# Notebook: a minibinder against a Selenomonas cystatin domain

The target is a cystatin domain-containing protein from Selenomonas.

Target sequence: MQVSAAEAVTQAQPVRVQAAVEHVDGGWAVQQGRTALNRHVKQVFNKALDGLVGADYEPVALLGTQVVAGKNYAILCRITPTVLHPVTHWGVAYVYEDLQGNAKLLEVKDLELGY

Starting minibinder, the first parent: LSAALREIMLKVKTKKLIQFIEEGHKPGESKTYYRTSKGHDFEVEVRRLENPEDYEVNIRLLN

Structures and outcomes alike are computed, not measured, and the predicted effects on binding may be wrong.

## The N-terminus, the loop before strand 3, and the far part of helix 1

Trial 1 makes one mutation, L to Q at position 1. This residue sits in the loop at the binder's N-terminus, and in the parent it has no lasting contact with the target.

Logged against the parent: predicted binding equivalent. Q1 finds no lasting contact either. A greasy side chain gives way to a polar one, and the likely reason nothing changes is that the position lies outside the working interface. The parent stays as it was.

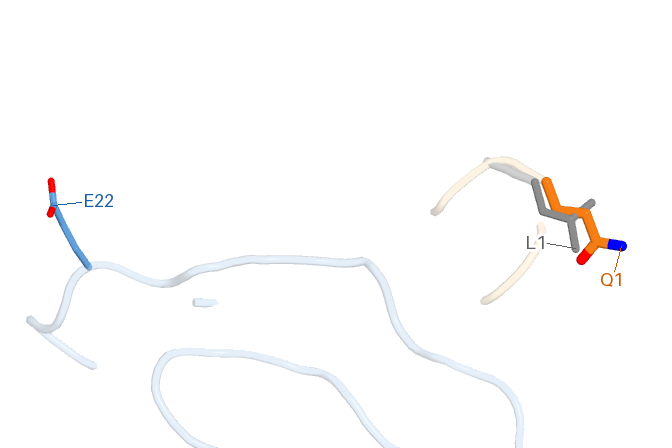
L to Q at position 1, with the old side chain in gray, the new one in orange and target residue E22 in blue. Only one of the repeated predictions is pictured each time, with dashes for its possible hydrogen bonds; the discussion ignores those that don't recur across predictions.

Trial 2 mutates L to F at position 49, in the loop leading to strand 3. L49 rests against the target's R34.

In the presence of F49, predicted binding appears unaffected. The phenylalanine lies against R34 just as the leucine did. Both side chains are bulky and nonpolar, which probably lets one stand in for the other. The parent is kept.

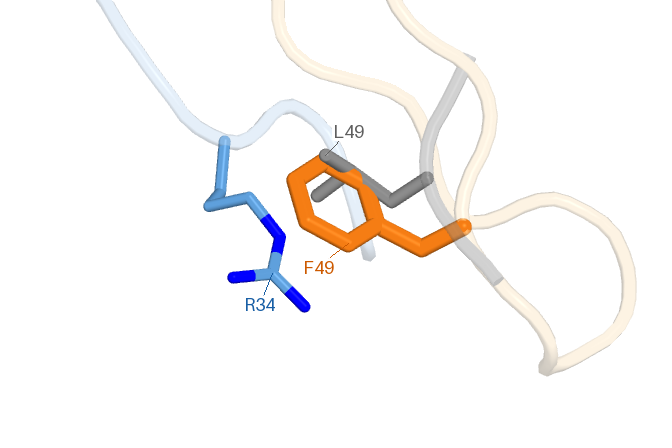
L to F at position 49, drawn with target residue R34.

Trial 3 combines two mutations, E to A at position 22 and E to D at position 53. E22, on helix 1, hydrogen-bonds to the target's W90 and Y115. E53, in the loop, forms a salt bridge with the target's R78 but also sits near E58, a target residue of the same charge.

With both in place, the binder is predicted to match the parent. A22 makes no lasting contact, so the two hydrogen bonds are gone. D53 keeps the salt bridge and the awkward neighbor E58, and adds packing against V60. Aspartate carries the same charge as glutamate, which probably explains why the R78 pairing survives. Whether one mutation offsets the other can't be told from the pair. The parent is unchanged.

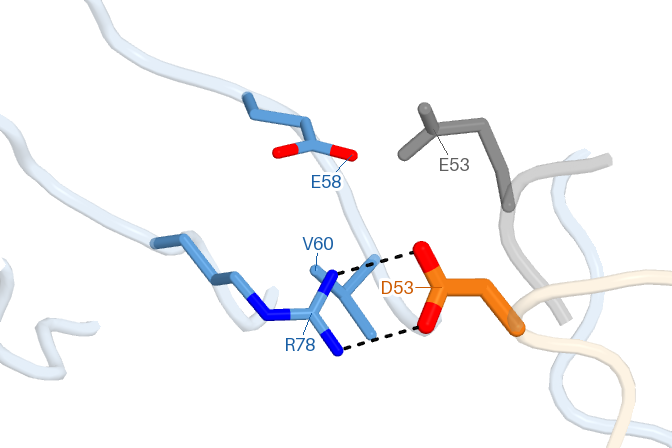
E to D at position 53, drawn with target residues E58, V60 and R78.

Trial 4 returns to position 22 with a single mutation, E to W. The parent's E22 still has its hydrogen bonds to W90 and Y115.

The W22 variant: drop; it is predicted to bind the target far worse. The tryptophan settles into no lasting contact. Losing the hydrogen bonds may not be the whole cost, since A22 lost them too, in company with D53, without a predicted penalty. The size of the new side chain is a likelier problem. The parent stands.

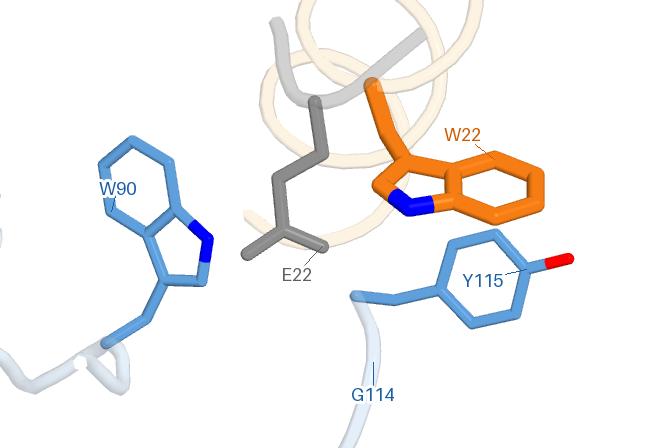
E to W at position 22, drawn with target residues W90, G114 and Y115.

## The greasy face of helix 1

Trial 5 pairs L to G at position 10 with I to V at position 21. Both residues are on helix 1: L10 packs against the target's L63, and I21 against W90.

Following these mutations, the binder is predicted to bind the target far more weakly. The model no longer settles on a dependable placement, so there are no new contacts to read. Glycine has no side chain to offer L63, and valine is smaller than isoleucine, so lost greasy surface is a reasonable inference. The pair doesn't show which change matters more. The parent is retained.

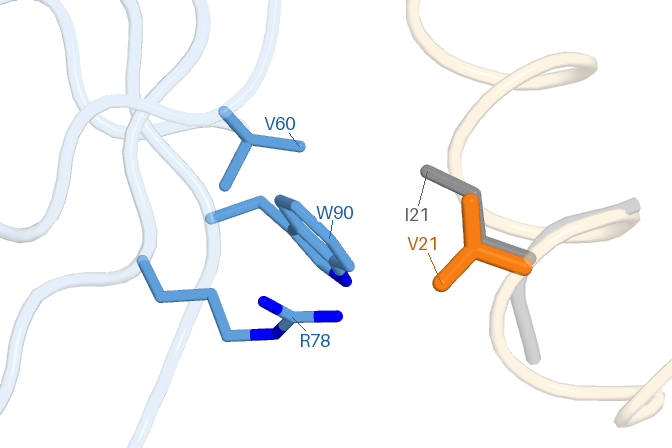
I to V at position 21, with the variant laid onto the earlier design's pose beside target residues V60, R78 and W90.

Trial 6 mutates L to S at position 17, further along the same helix, where L17 packs against the target's L76.

What S17 does to predicted binding is weaken it, by a large margin. Again no dependable placement emerges. Serine is small and polar, and probably a poor replacement for leucine beside another leucine. The parent remains.

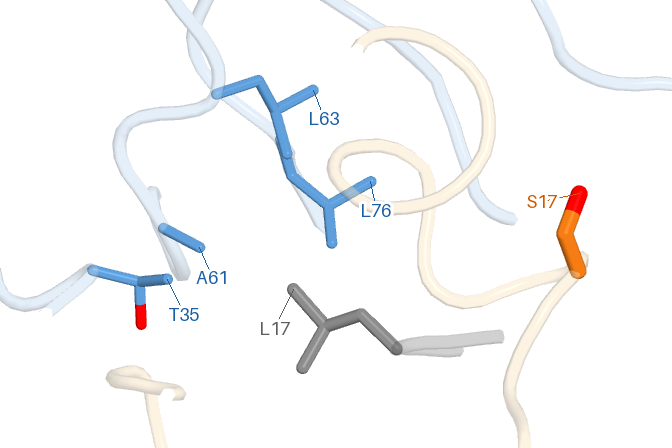
L to S at position 17, with the variant laid onto the earlier design's pose beside target residues T35, A61, L63 and L76.

## Strand 3 against the G33 to T35 stretch

Trial 7 makes two mutations on strand 3, V to L at position 57 and I to V at position 59. V57 shares backbone-to-backbone hydrogen bonding with the target's G33 and packs against T35. I59 uses its own backbone to hydrogen-bond to Q32.

Logged against the parent: predicted binding worse. L57 keeps the backbone pairing but loses the packing on T35, while V59 keeps its bond to Q32. Elsewhere, the binder's K13 trades packing on V30 for packing on Q31, and E56 no longer packs against R34. The lost packing may account for the decline, though the pair leaves the share of each mutation open. The parent is not replaced.

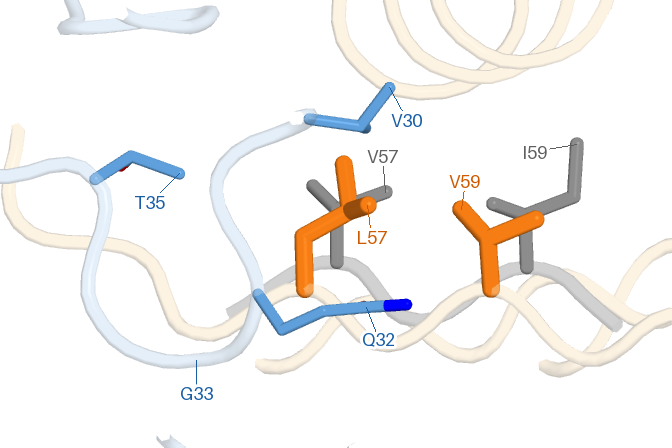
V to L at position 57 and I to V at position 59, drawn with target residues V30, Q32, G33 and T35.

Trial 8 mutates Y to I at position 55, also on strand 3. Y55 is tied to the target's T35 through backbone hydrogen bonding.

In the presence of I55, predicted binding appears unaffected. The backbone bonding to T35 persists, and since it doesn't depend on the side chain, that probably explains the tolerance. The neighboring E53 loses its salt bridge with R78, along with its closeness to E58, at no predicted net cost. The parent carries on.

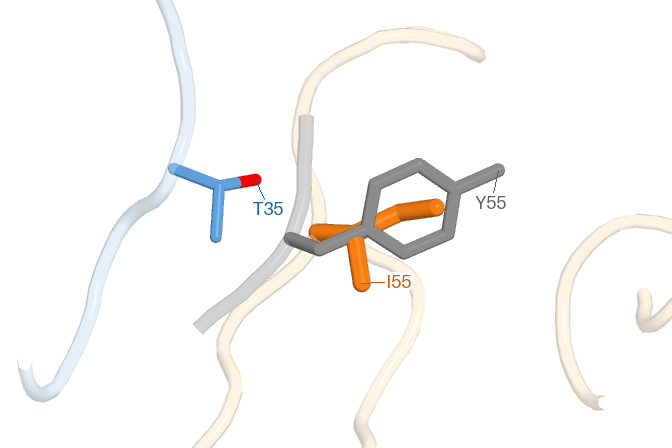
Y to I at position 55, drawn with target residue T35.

## Helix 1 again, with its neighbors

Trial 9 mutates I to D at position 18, on helix 1, where I18 packs against the target's L76 and W90.

With D18 in place, the binder is predicted to underperform the parent by a wide margin. The model finds no dependable placement. A charged side chain is likely to be unwelcome against a leucine and a tryptophan. The parent is kept.

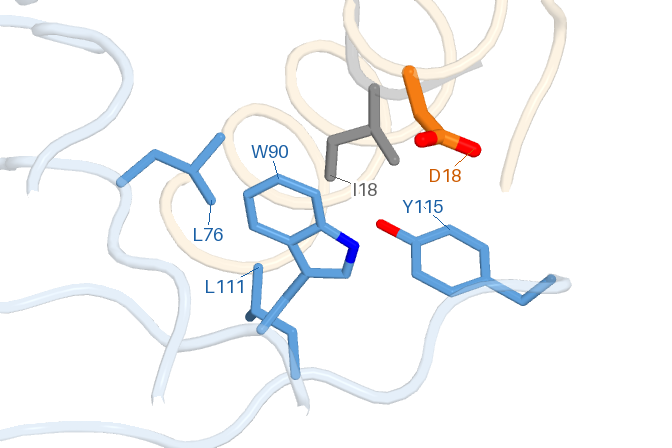
I to D at position 18, drawn with target residues L76, W90, L111 and Y115.

Trial 10 goes back to the N-terminal loop with L to K at position 1, where L1 has no lasting contact.

The K1 variant: no gain, no loss in predicted binding. The lysine makes no lasting contact either. Leucine, glutamine and lysine all appear interchangeable here, as expected for a residue away from the interface. The parent stays.

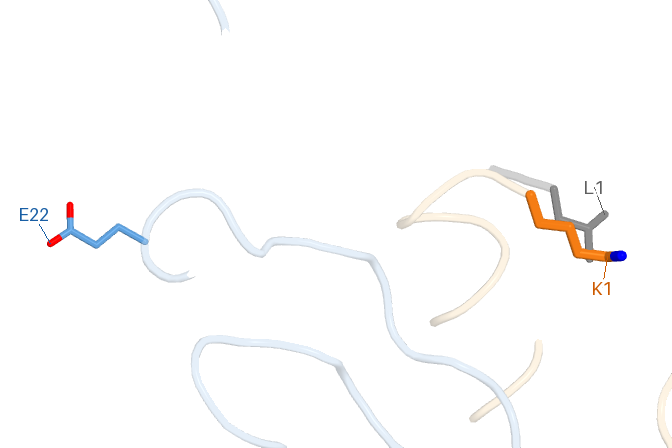
L to K at position 1, drawn with target residue E22.

Trial 11 combines E to K at position 22 with V to L at position 57. E22 hydrogen-bonds to W90 and Y115; V57 pairs with G33 through the backbone and packs against T35.

Following these mutations, the binder is predicted to bind the target far more weakly, and its placement is no longer dependable. Position 22 goes from negative to positive, which may hurt, but leucine at 57 was also present in the weaker pair of trial 7. The blame can't be divided. The parent is unchanged.

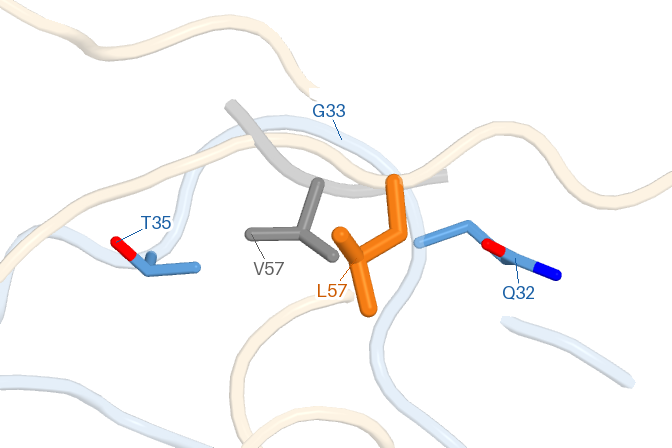
V to L at position 57, with the variant laid onto the earlier design's pose beside target residues Q32, G33 and T35.

Trial 12 pairs M to A at position 9 with I to L at position 21, both on helix 1. M9 only brushes the target's V30, while I21 packs against W90.

What this pair does to predicted binding is weaken it, again by a large margin. Yet A9 still brushes V30 and L21 still packs against W90. The contacts don't explain the result, and the pair doesn't separate its two changes. The parent stands.

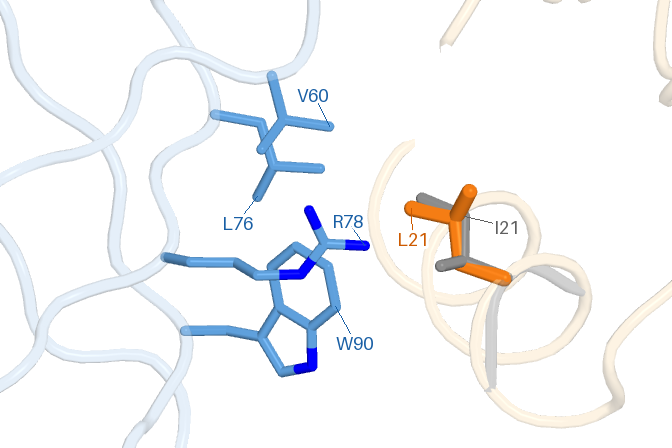
I to L at position 21, drawn with target residues V60, L76, R78 and W90.

Trial 13 joins I to Y at position 21 with E to W at position 53. I21 packs against W90, and E53 bridges to R78 while sitting near E58.

Logged against the parent: predicted binding worse. There are new contacts: Y21 hydrogen-bonds to R78 and still packs against W90, W53 packs on V60 and W90 and bonds to T35 through its backbone, and D54 packs on A36. But the whole pose shifts, L17 leaves L76, and E22 loses its hydrogen bond to W90. Losing the greasy L17 contact may outweigh the gains. The parent is retained.

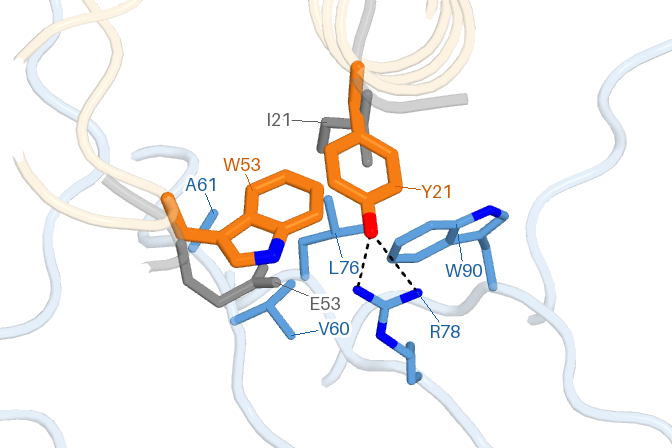
I to Y at position 21 and E to W at position 53, drawn with target residues V60, A61, L76, R78 and W90.

## The start of helix 1, beside G27 and W28

Trial 14 makes two mutations on helix 1, R to Q at position 6 and I to V at position 18. R6 has only loose contact with the target's E22, H23, W28 and V30. I18 packs against L76 and W90.

In the presence of Q6 and V18, predicted binding appears enhanced. Q6 packs on G27, and its side chain hydrogen-bonds to the backbone of W28. V18 keeps L76 and W90 and adds L111, which T14 now reaches too. The firmer contacts at both sites fit the gain, but the pair can't say which mutation earns it. Both are carried forward in the new parent.

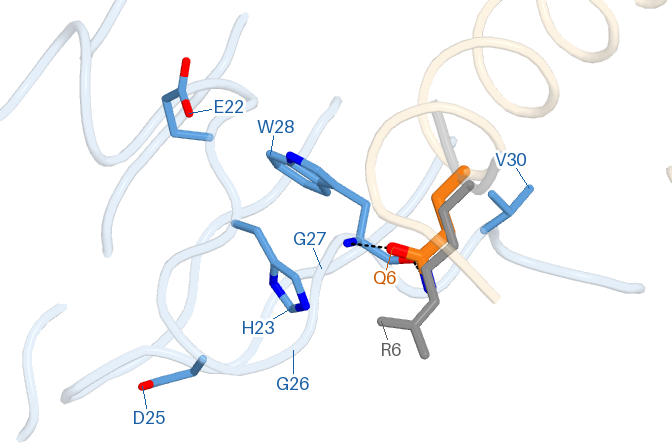
R to Q at position 6, drawn with target residues E22, H23, D25, G26, G27, W28 and V30.

## Strands 1 and 2, and the middle of helix 1

Trial 15 mutates H to Y at position 40, on strand 2, where H40 has no lasting contact with the target.

With Y40 in place, the binder is predicted to match the parent. The tyrosine makes no lasting contact, so the interface probably doesn't register the swap. The parent, with Q6 and V18, stays.

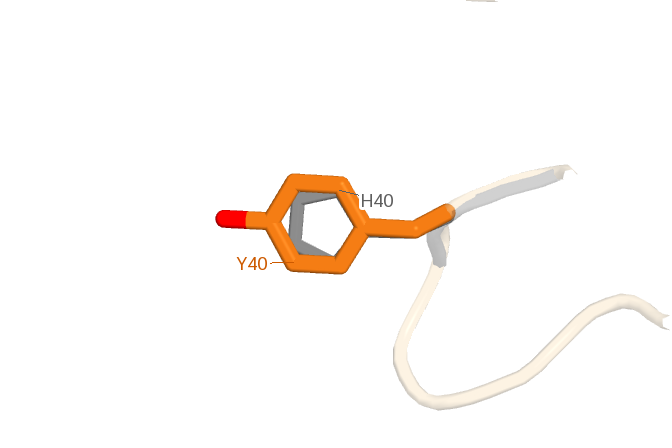
H to Y at position 40, with the old binder laid onto the new pose and no target residue close enough to be drawn.

Trial 16 pairs K to I at position 15, on helix 1, with T to V at position 32, on strand 1. K15 lies loosely near the target's L111, E112, G114 and Y115; T32 has no lasting contact.

The I15 and V32 variant: keeper; it is predicted to bind the target better. I15 has only light contact, now with E112 and L113, and V32 has none that lasts. Contacts this slight don't explain the gain, and neither mutation can claim it alone. Both join the parent.

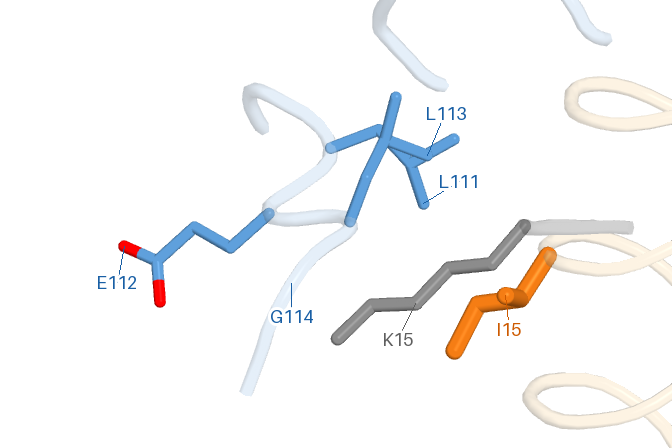
K to I at position 15, drawn with target residues L111, E112, L113 and G114.

Trial 17 mutates K to M at position 13, on helix 1. K13 packs against V30 and L63, and its side chain hydrogen-bonds to the backbone of Q31 and L63.

Following this mutation, the binder is predicted to bind the target more strongly. M13 keeps the packing on V30 and L63 but gives up both hydrogen bonds, and the binder's N58 loses its own to the backbone of G33. An uncharged, greasy side chain probably suits V30 and L63 better than lysine does, enough to cover those losses. M13 enters the parent.

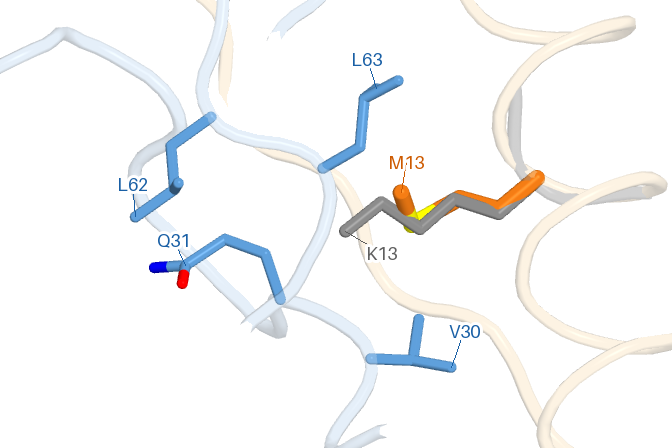
K to M at position 13, drawn with target residues V30, Q31, L62 and L63.

## The complex as it stands

The overall best is this last parent, carrying Q6, M13, I15, V18 and V32, and predicted to bind far better than the starting design.

Final sequence: LSAALQEIMLKVMTIKLVQFIEEGHKPGESKVYYRTSKGHDFEVEVRRLENPEDYEVNIRLLN

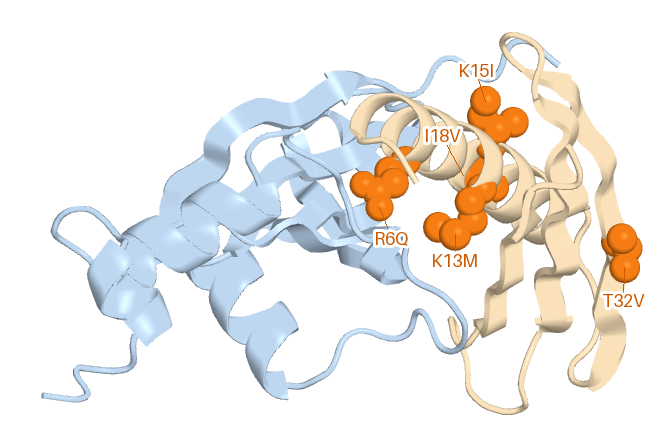
The whole final complex, with the target in pale blue, the binder in pale orange, and side chains that differ from the start as orange spheres.

## What this target wants from a binder

The predictions favor a helix with a greasy face. Position 17 wants leucine against L76, and position 13 does better with methionine than lysine against V30 and L63; both were tested alone. Position 18 should stay nonpolar: aspartate is heavily penalized, while valine belongs to a pair that gains. Leucine at 10 and isoleucine at 21 look worth keeping, though every alternative there was tested in company.

At the helix start, glutamine at 6 is favored for its contacts with G27 and W28, with its credit shared with V18. Position 22 tolerates alanine alongside D53, but tryptophan is a clear thing to avoid, and lysine is suspect.

Strand 3 holds the G33 to T35 stretch largely through its backbone. Position 55 accepts tyrosine or isoleucine; at 57, valine is the safer choice, since both pairs containing leucine fall behind. In the loop, 49 takes leucine or phenylalanine against R34, and a short or long acid at 53 can face R78, though that salt bridge seems dispensable.

Positions 1 and 40 appear free to serve other needs. The gain from I15 with V32 is worth keeping, but its cause remains open.